# Shaping an antibody against a Glycomyces anti-anti-sigma factor

The target was an anti-anti-sigma factor from Glycomyces: MTADPTIGIWPLRIEECECHRDGLTVSGEIDLNGHDEWEHALRLATGRSAAVHLHLAELRFIDVRGVTLLVNIADGLSDGKRIVVHEAPPGLQRVMKVLWPEAGTAIAIEGER

The starting antibody Fv, with heavy (HC) and light (LC) chains each numbered sequentially, was: VH: QVQLQQSGAEVKKPGSSVKVSCKASGGTFSDYAISWVRQAPGQGLEWMGGIRPISGRTNYAQKFQGRVTITADESTSTAYMELSSLRSEDTAVYYCAQHSGGSTAPEYWGKGTLVTVSS VL: SYVLTQPPSASGTPGQRVAISCSGSNSIIGFSTVHWYQQLPGAAPKLLIYSDNKRPSGVPDRFSGSNSGTSASLAISRLQSEDEADYYCAAVDFRRQVMVFGGGTKVTVL

All structures and binding effects described here were predicted by computation, and none was measured.

## Around the target's I9 and W10

The first candidate, LC V98A, made no real difference to predicted binding. This CDR-L3 residue only grazed the target's W10, whether as valine or as alanine, so trimming it probably removed little of value. The starting design remained the baseline.

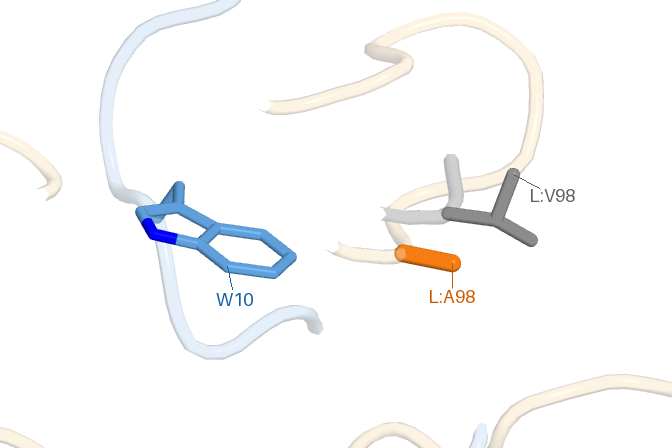
LC V98A beside target W10, with the old side chain in gray, the new one in orange and the target in blue. Dashes in these pictures mark polar contacts in a single prediction; the discussion ignores those that don't recur across predictions.

Introducing HC R57T raised predicted binding. In CDR-H2, the arginine had rested against target I7, while the threonine met G8 instead. Elsewhere, HC T104 gained a backbone hydrogen bond to target W10, and LC F94 lost its contact with that tryptophan. Replacing a long, flexible side chain with a compact one may have let this target loop settle more comfortably. This candidate became the baseline.

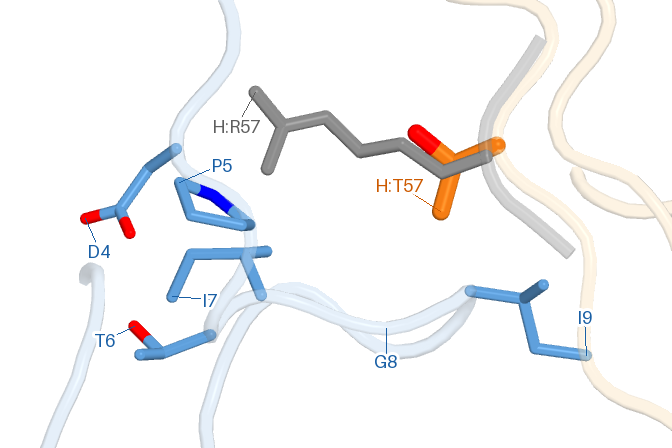
HC R57T with the target stretch from D4 to I9.

With HC A33I, computed binding came out weaker than for the baseline. The CDR-H1 alanine had touched target I9, and the bulkier isoleucine reached W10 as well. Some new light-chain contacts appeared, but the hydrogen bonds from HC N59 to target I9 and from HC T104 to W10 vanished. The extra bulk may have shifted the loop's fit, and the alanine stayed.

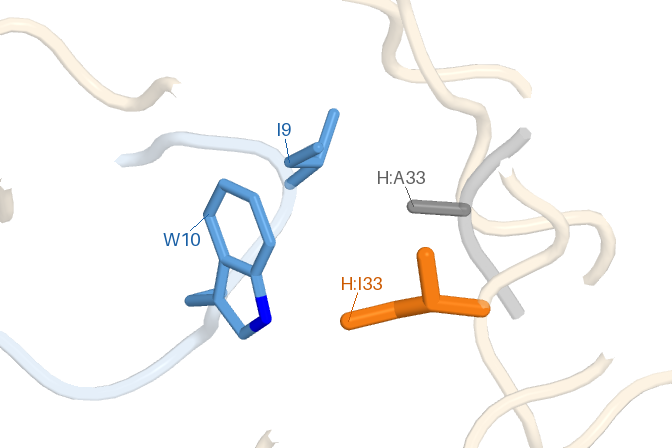
HC A33I next to target I9 and W10.

## The light chain along the target's strand and helix

With LC F31V, the binder appeared to hold the target just as tightly in the model. The CDR-L1 phenylalanine had lain across target E15, E16 and L24, whereas the valine sat against I14. LC F94 also gained a backbone hydrogen bond to target R13, while HC T104 lost its own to W10. The aromatic ring seemed dispensable, but the baseline did not change.

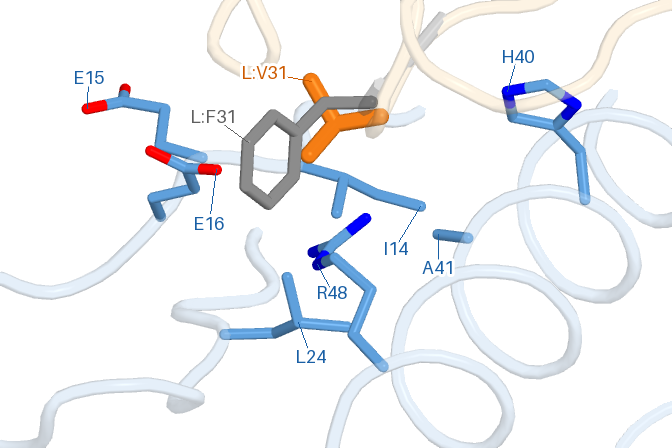
LC F31V among target I14, E15, E16 and L24.

For the HC A33I/LC F31V variant, the interface was predicted to bind no differently from the baseline. The isoleucine again reached target I9 and W10, and the valine met I14, while HC W47 switched from target W10 to I9. The penalty seen with HC A33I alone therefore seemed to depend on its surroundings, though the contacts did not settle why. The pair was not kept.

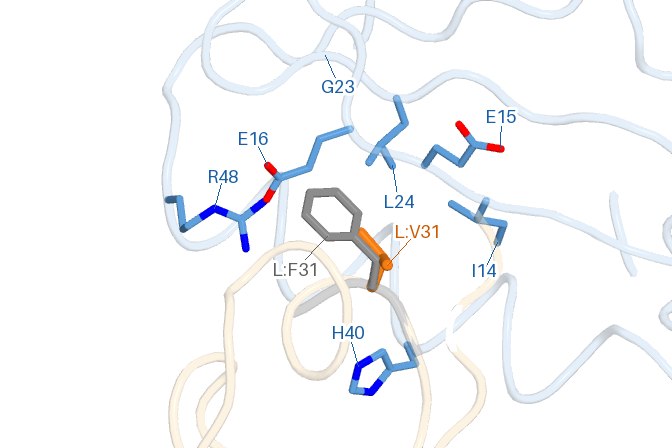
LC F31V in the double mutant, with target I14, E15, E16 and L24.

LC D52N made predicted binding stronger. Both aspartate and asparagine hydrogen-bonded to H40 on the target's helix, but after this CDR-L2 mutation, framework residue LC N67 bonded to that histidine too. LC F94 also formed a backbone hydrogen bond to target R13. With the acidic D36 and E37 on the same helix, a neutral amide plausibly kept the useful bond while easing charge repulsion. The mutation was carried forward.

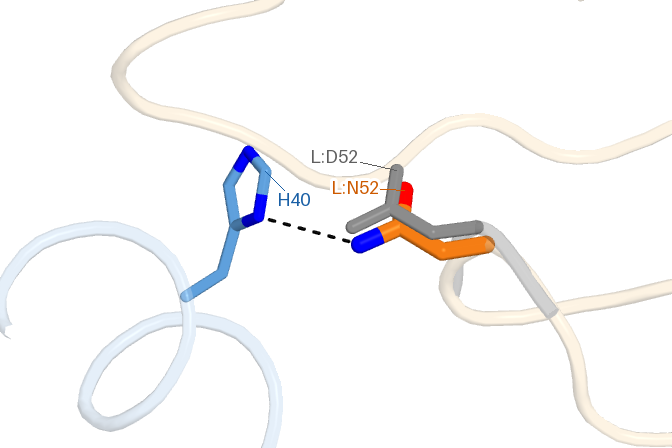
LC D52N beside target H40.

Introducing LC N26Y/F31V increased computed binding, and both mutations joined the baseline. The asparagine had scarcely reached target R48. The tyrosine lay against E16, L44 and R48 and hydrogen-bonded to the backbone of A45, while the valine kept only I14 of the phenylalanine's partners. Since LC F31V had been neutral on an earlier baseline, the greater reach at LC position 26 was the likelier cause, although it was never tested alone.

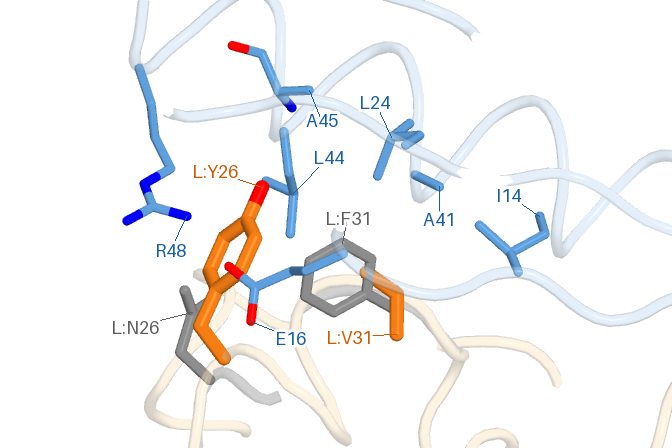
LC N26Y/F31V with target I14, E16, L44, A45 and R48.

## Facing the target's E37 and H40

With HC T104Y/LC S32R, predicted binding came out far weaker than for the baseline. The CDR-H3 tyrosine spread onto target P11, L12, N33 and G34, but traded the threonine's hydrogen bonds to W10 and E37 for one to the L12 backbone. The arginine kept the serine's backbone bond to target H40, while LC N67 lost its bond to H40 and LC Y26 its bond to A45. Either large side chain could have strained a close fit, and the pair was dropped.

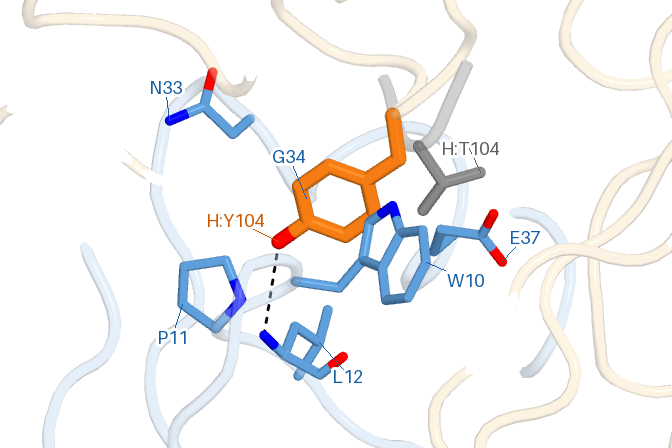
HC T104Y among target W10, P11, L12, N33, G34 and E37.

With LC S32L alone, the modelled binder appeared to grip the target much less tightly. The backbone bond to target H40 survived again, yet LC Y26 came away from target E16 and L44, and HC T104 lost its backbone bond to W10. This suggested that LC position 32 had room for only a small residue, with added bulk disturbing contacts elsewhere. The serine was retained.

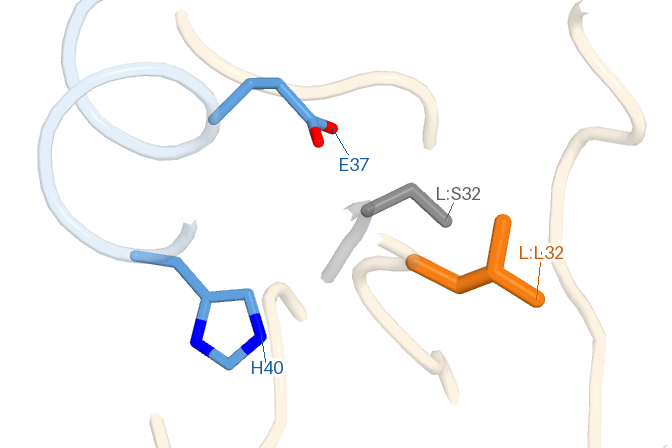
LC S32L next to target E37 and H40.

## The rim near the target's D36 and I9

For the LC Y50K variant, the computed interface bound about as well as before. The framework tyrosine had only brushed target D36. A lysine could in principle pair with that aspartate, but this one made no lasting contact with the target, and the baseline stood.

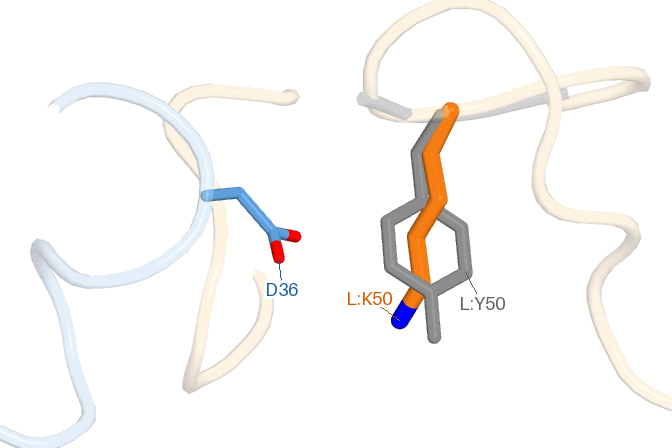
LC Y50K with target D36.

HC I51V left predicted binding essentially unchanged. Both branched, hydrophobic side chains were at the very edge of contact with target I9, so shortening this CDR-H2 residue by a carbon probably changed little at the interface. The mutation was not adopted.

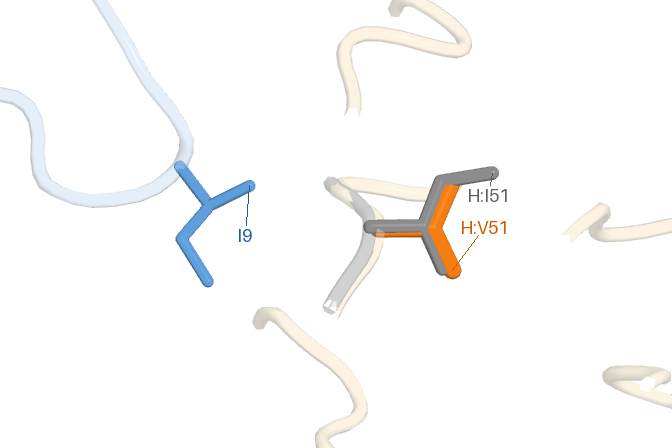
HC I51V with target I9.

Introducing HC N59T/LC I29L left modelled binding intact. The threonine gave up the asparagine's packing and hydrogen bond at target I9 and leaned on G8 instead. The leucine preserved the bond to target H40, which came from the binder's backbone and so needed no particular side-chain group. LC Y26 also lost its bond to target A45, without a clear net cost. Neither mutation was carried forward.

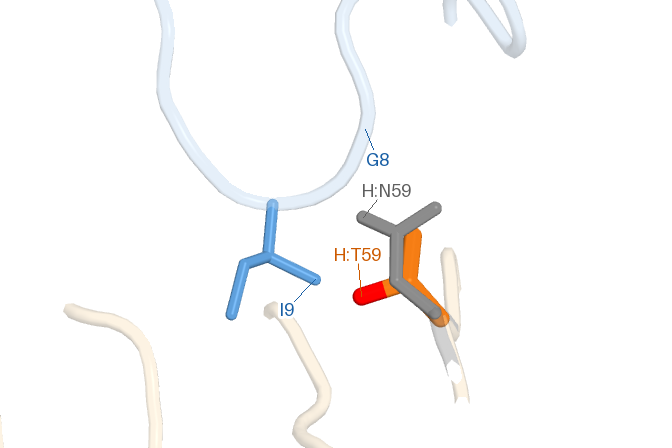
HC N59T beside target G8 and I9.

## The CDR3 loops around the target's W10

With HC H99V/LC Y26L, predicted binding came out about equal to the baseline. The histidine had packed against target W10 and hydrogen-bonded to it, whereas the valine hardly reached it. The leucine kept only R48 of the tyrosine's target partners. The contacts did not explain why these losses were tolerated, but the result hinted that LC position 26 did not strictly need an aromatic ring. The baseline was unchanged.

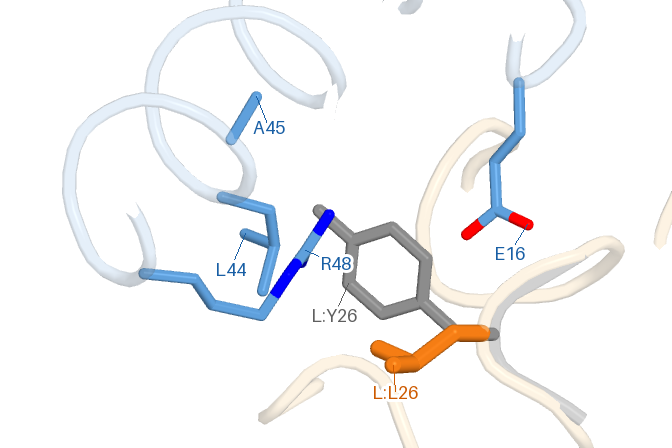
LC Y26L with target E16, L44, A45 and R48.

With HC H99I/LC V98F, the binder appeared just as tightly bound in the prediction. Isoleucine likewise gave up the histidine's hold on target W10, and phenylalanine, despite its size, only skimmed that residue as the valine had. Other binder residues still surrounded the tryptophan, which may have made the histidine expendable. This pair was also set aside.

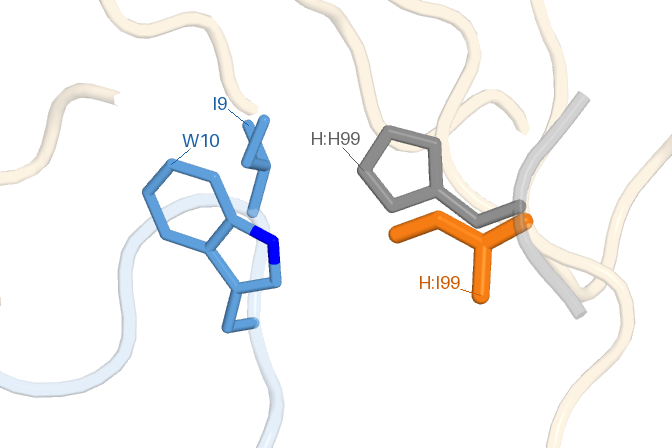
HC H99I next to target I9 and W10.

For the HC N59S/LC V92A variant, the interface was expected to bind much like the baseline, which stayed in place. The serine lost the hydrogen bond to the backbone of target I9, while the alanine still touched W10. LC Q97 picked up a bond to the I9 backbone, and LC F94 met W10 as HC W47 left it, so other residues may have compensated for the smaller side chains.

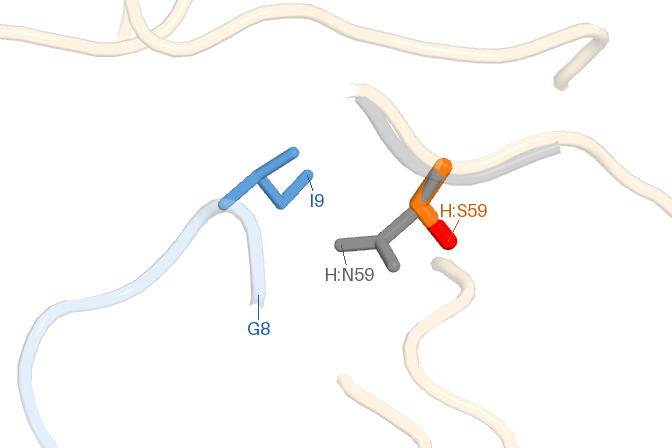
HC N59S beside target G8 and I9.

## The heavy chain's outer edge

HC Y32R/T57I made no appreciable difference to computed binding. The CDR-H1 tyrosine had made only glancing contact with target N33, and the arginine found no stable partner. Isoleucine kept the threonine's contact with target G8 and added I7, consistent with either beta-branched residue suiting that spot. The pair was not kept.

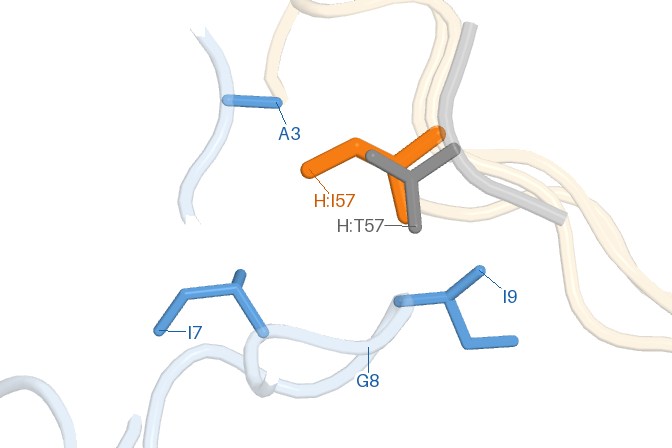
HC T57I with target A3, I7, G8 and I9.

Introducing HC Y32N likewise left predicted binding where it was. The faint contact with target N33 disappeared and nothing replaced it, suggesting that this side chain contributed little to the interface. The baseline kept its tyrosine.

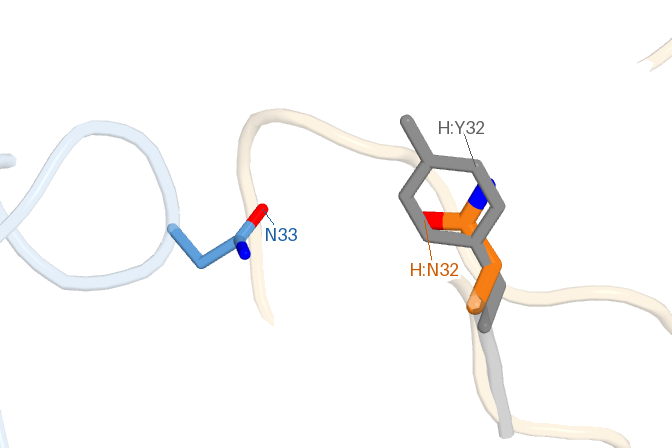
HC Y32N with target N33.

## The whole interface

The best design carried HC R57T and LC N26Y/F31V/D52N, and it was predicted to bind far better than the starting antibody. Its sequence was: VH: QVQLQQSGAEVKKPGSSVKVSCKASGGTFSDYAISWVRQAPGQGLEWMGGIRPISGTTNYAQKFQGRVTITADESTSTAYMELSSLRSEDTAVYYCAQHSGGSTAPEYWGKGTLVTVSS VL: SYVLTQPPSASGTPGQRVAISCSGSYSIIGVSTVHWYQQLPGAAPKLLIYSNNKRPSGVPDRFSGSNSGTSASLAISRLQSEDEADYYCAAVDFRRQVMVFGGGTKVTVL

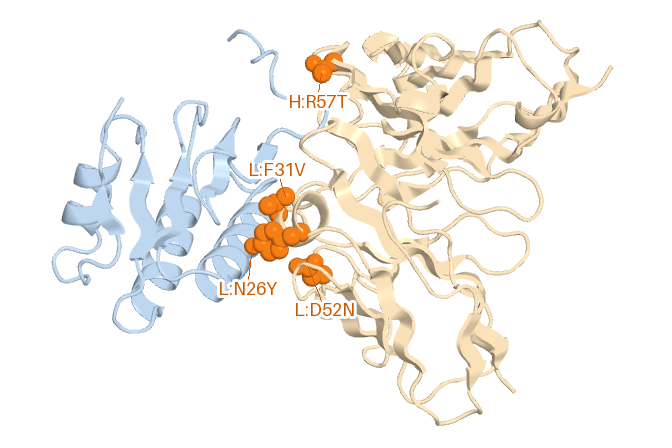
The final complex, with the target in pale blue, the binder in pale orange and the side chains that differ from the start as orange spheres.

The predictions favored a binder that held the target's loop, helix and strand together. At the loop, HC W47, HC T104, LC V92 and LC M99 gave target W10 a largely nonpolar surround, while a small HC A33 sat against I9. Threonine did better than arginine at HC position 57, and isoleucine was tolerated there in a double mutant.

Along the helix, the favored contacts were mostly polar. HC T104 and LC T33 hydrogen-bonded to target E37, LC S51 bonded to D36, and LC K54 formed a salt bridge with that aspartate. Beside target H40, a neutral amide was preferred to an acid at LC position 52. At the strand, LC F94 and LC R95 engaged target R13 to E15, and valine sufficed at LC position 31. LC position 26 seemed to benefit from a side chain able to pack against target R48.

Above all, the predictions argued against bulk at LC position 32. They also favored keeping alanine at HC position 33 and, less certainly, threonine at HC position 104, whose replacement was only tried alongside LC S32R. Changes at HC positions 32, 51, 59 and 99 and LC positions 29, 50, 92 and 98, many of them tested in pairs, were tolerated but brought no predicted gain.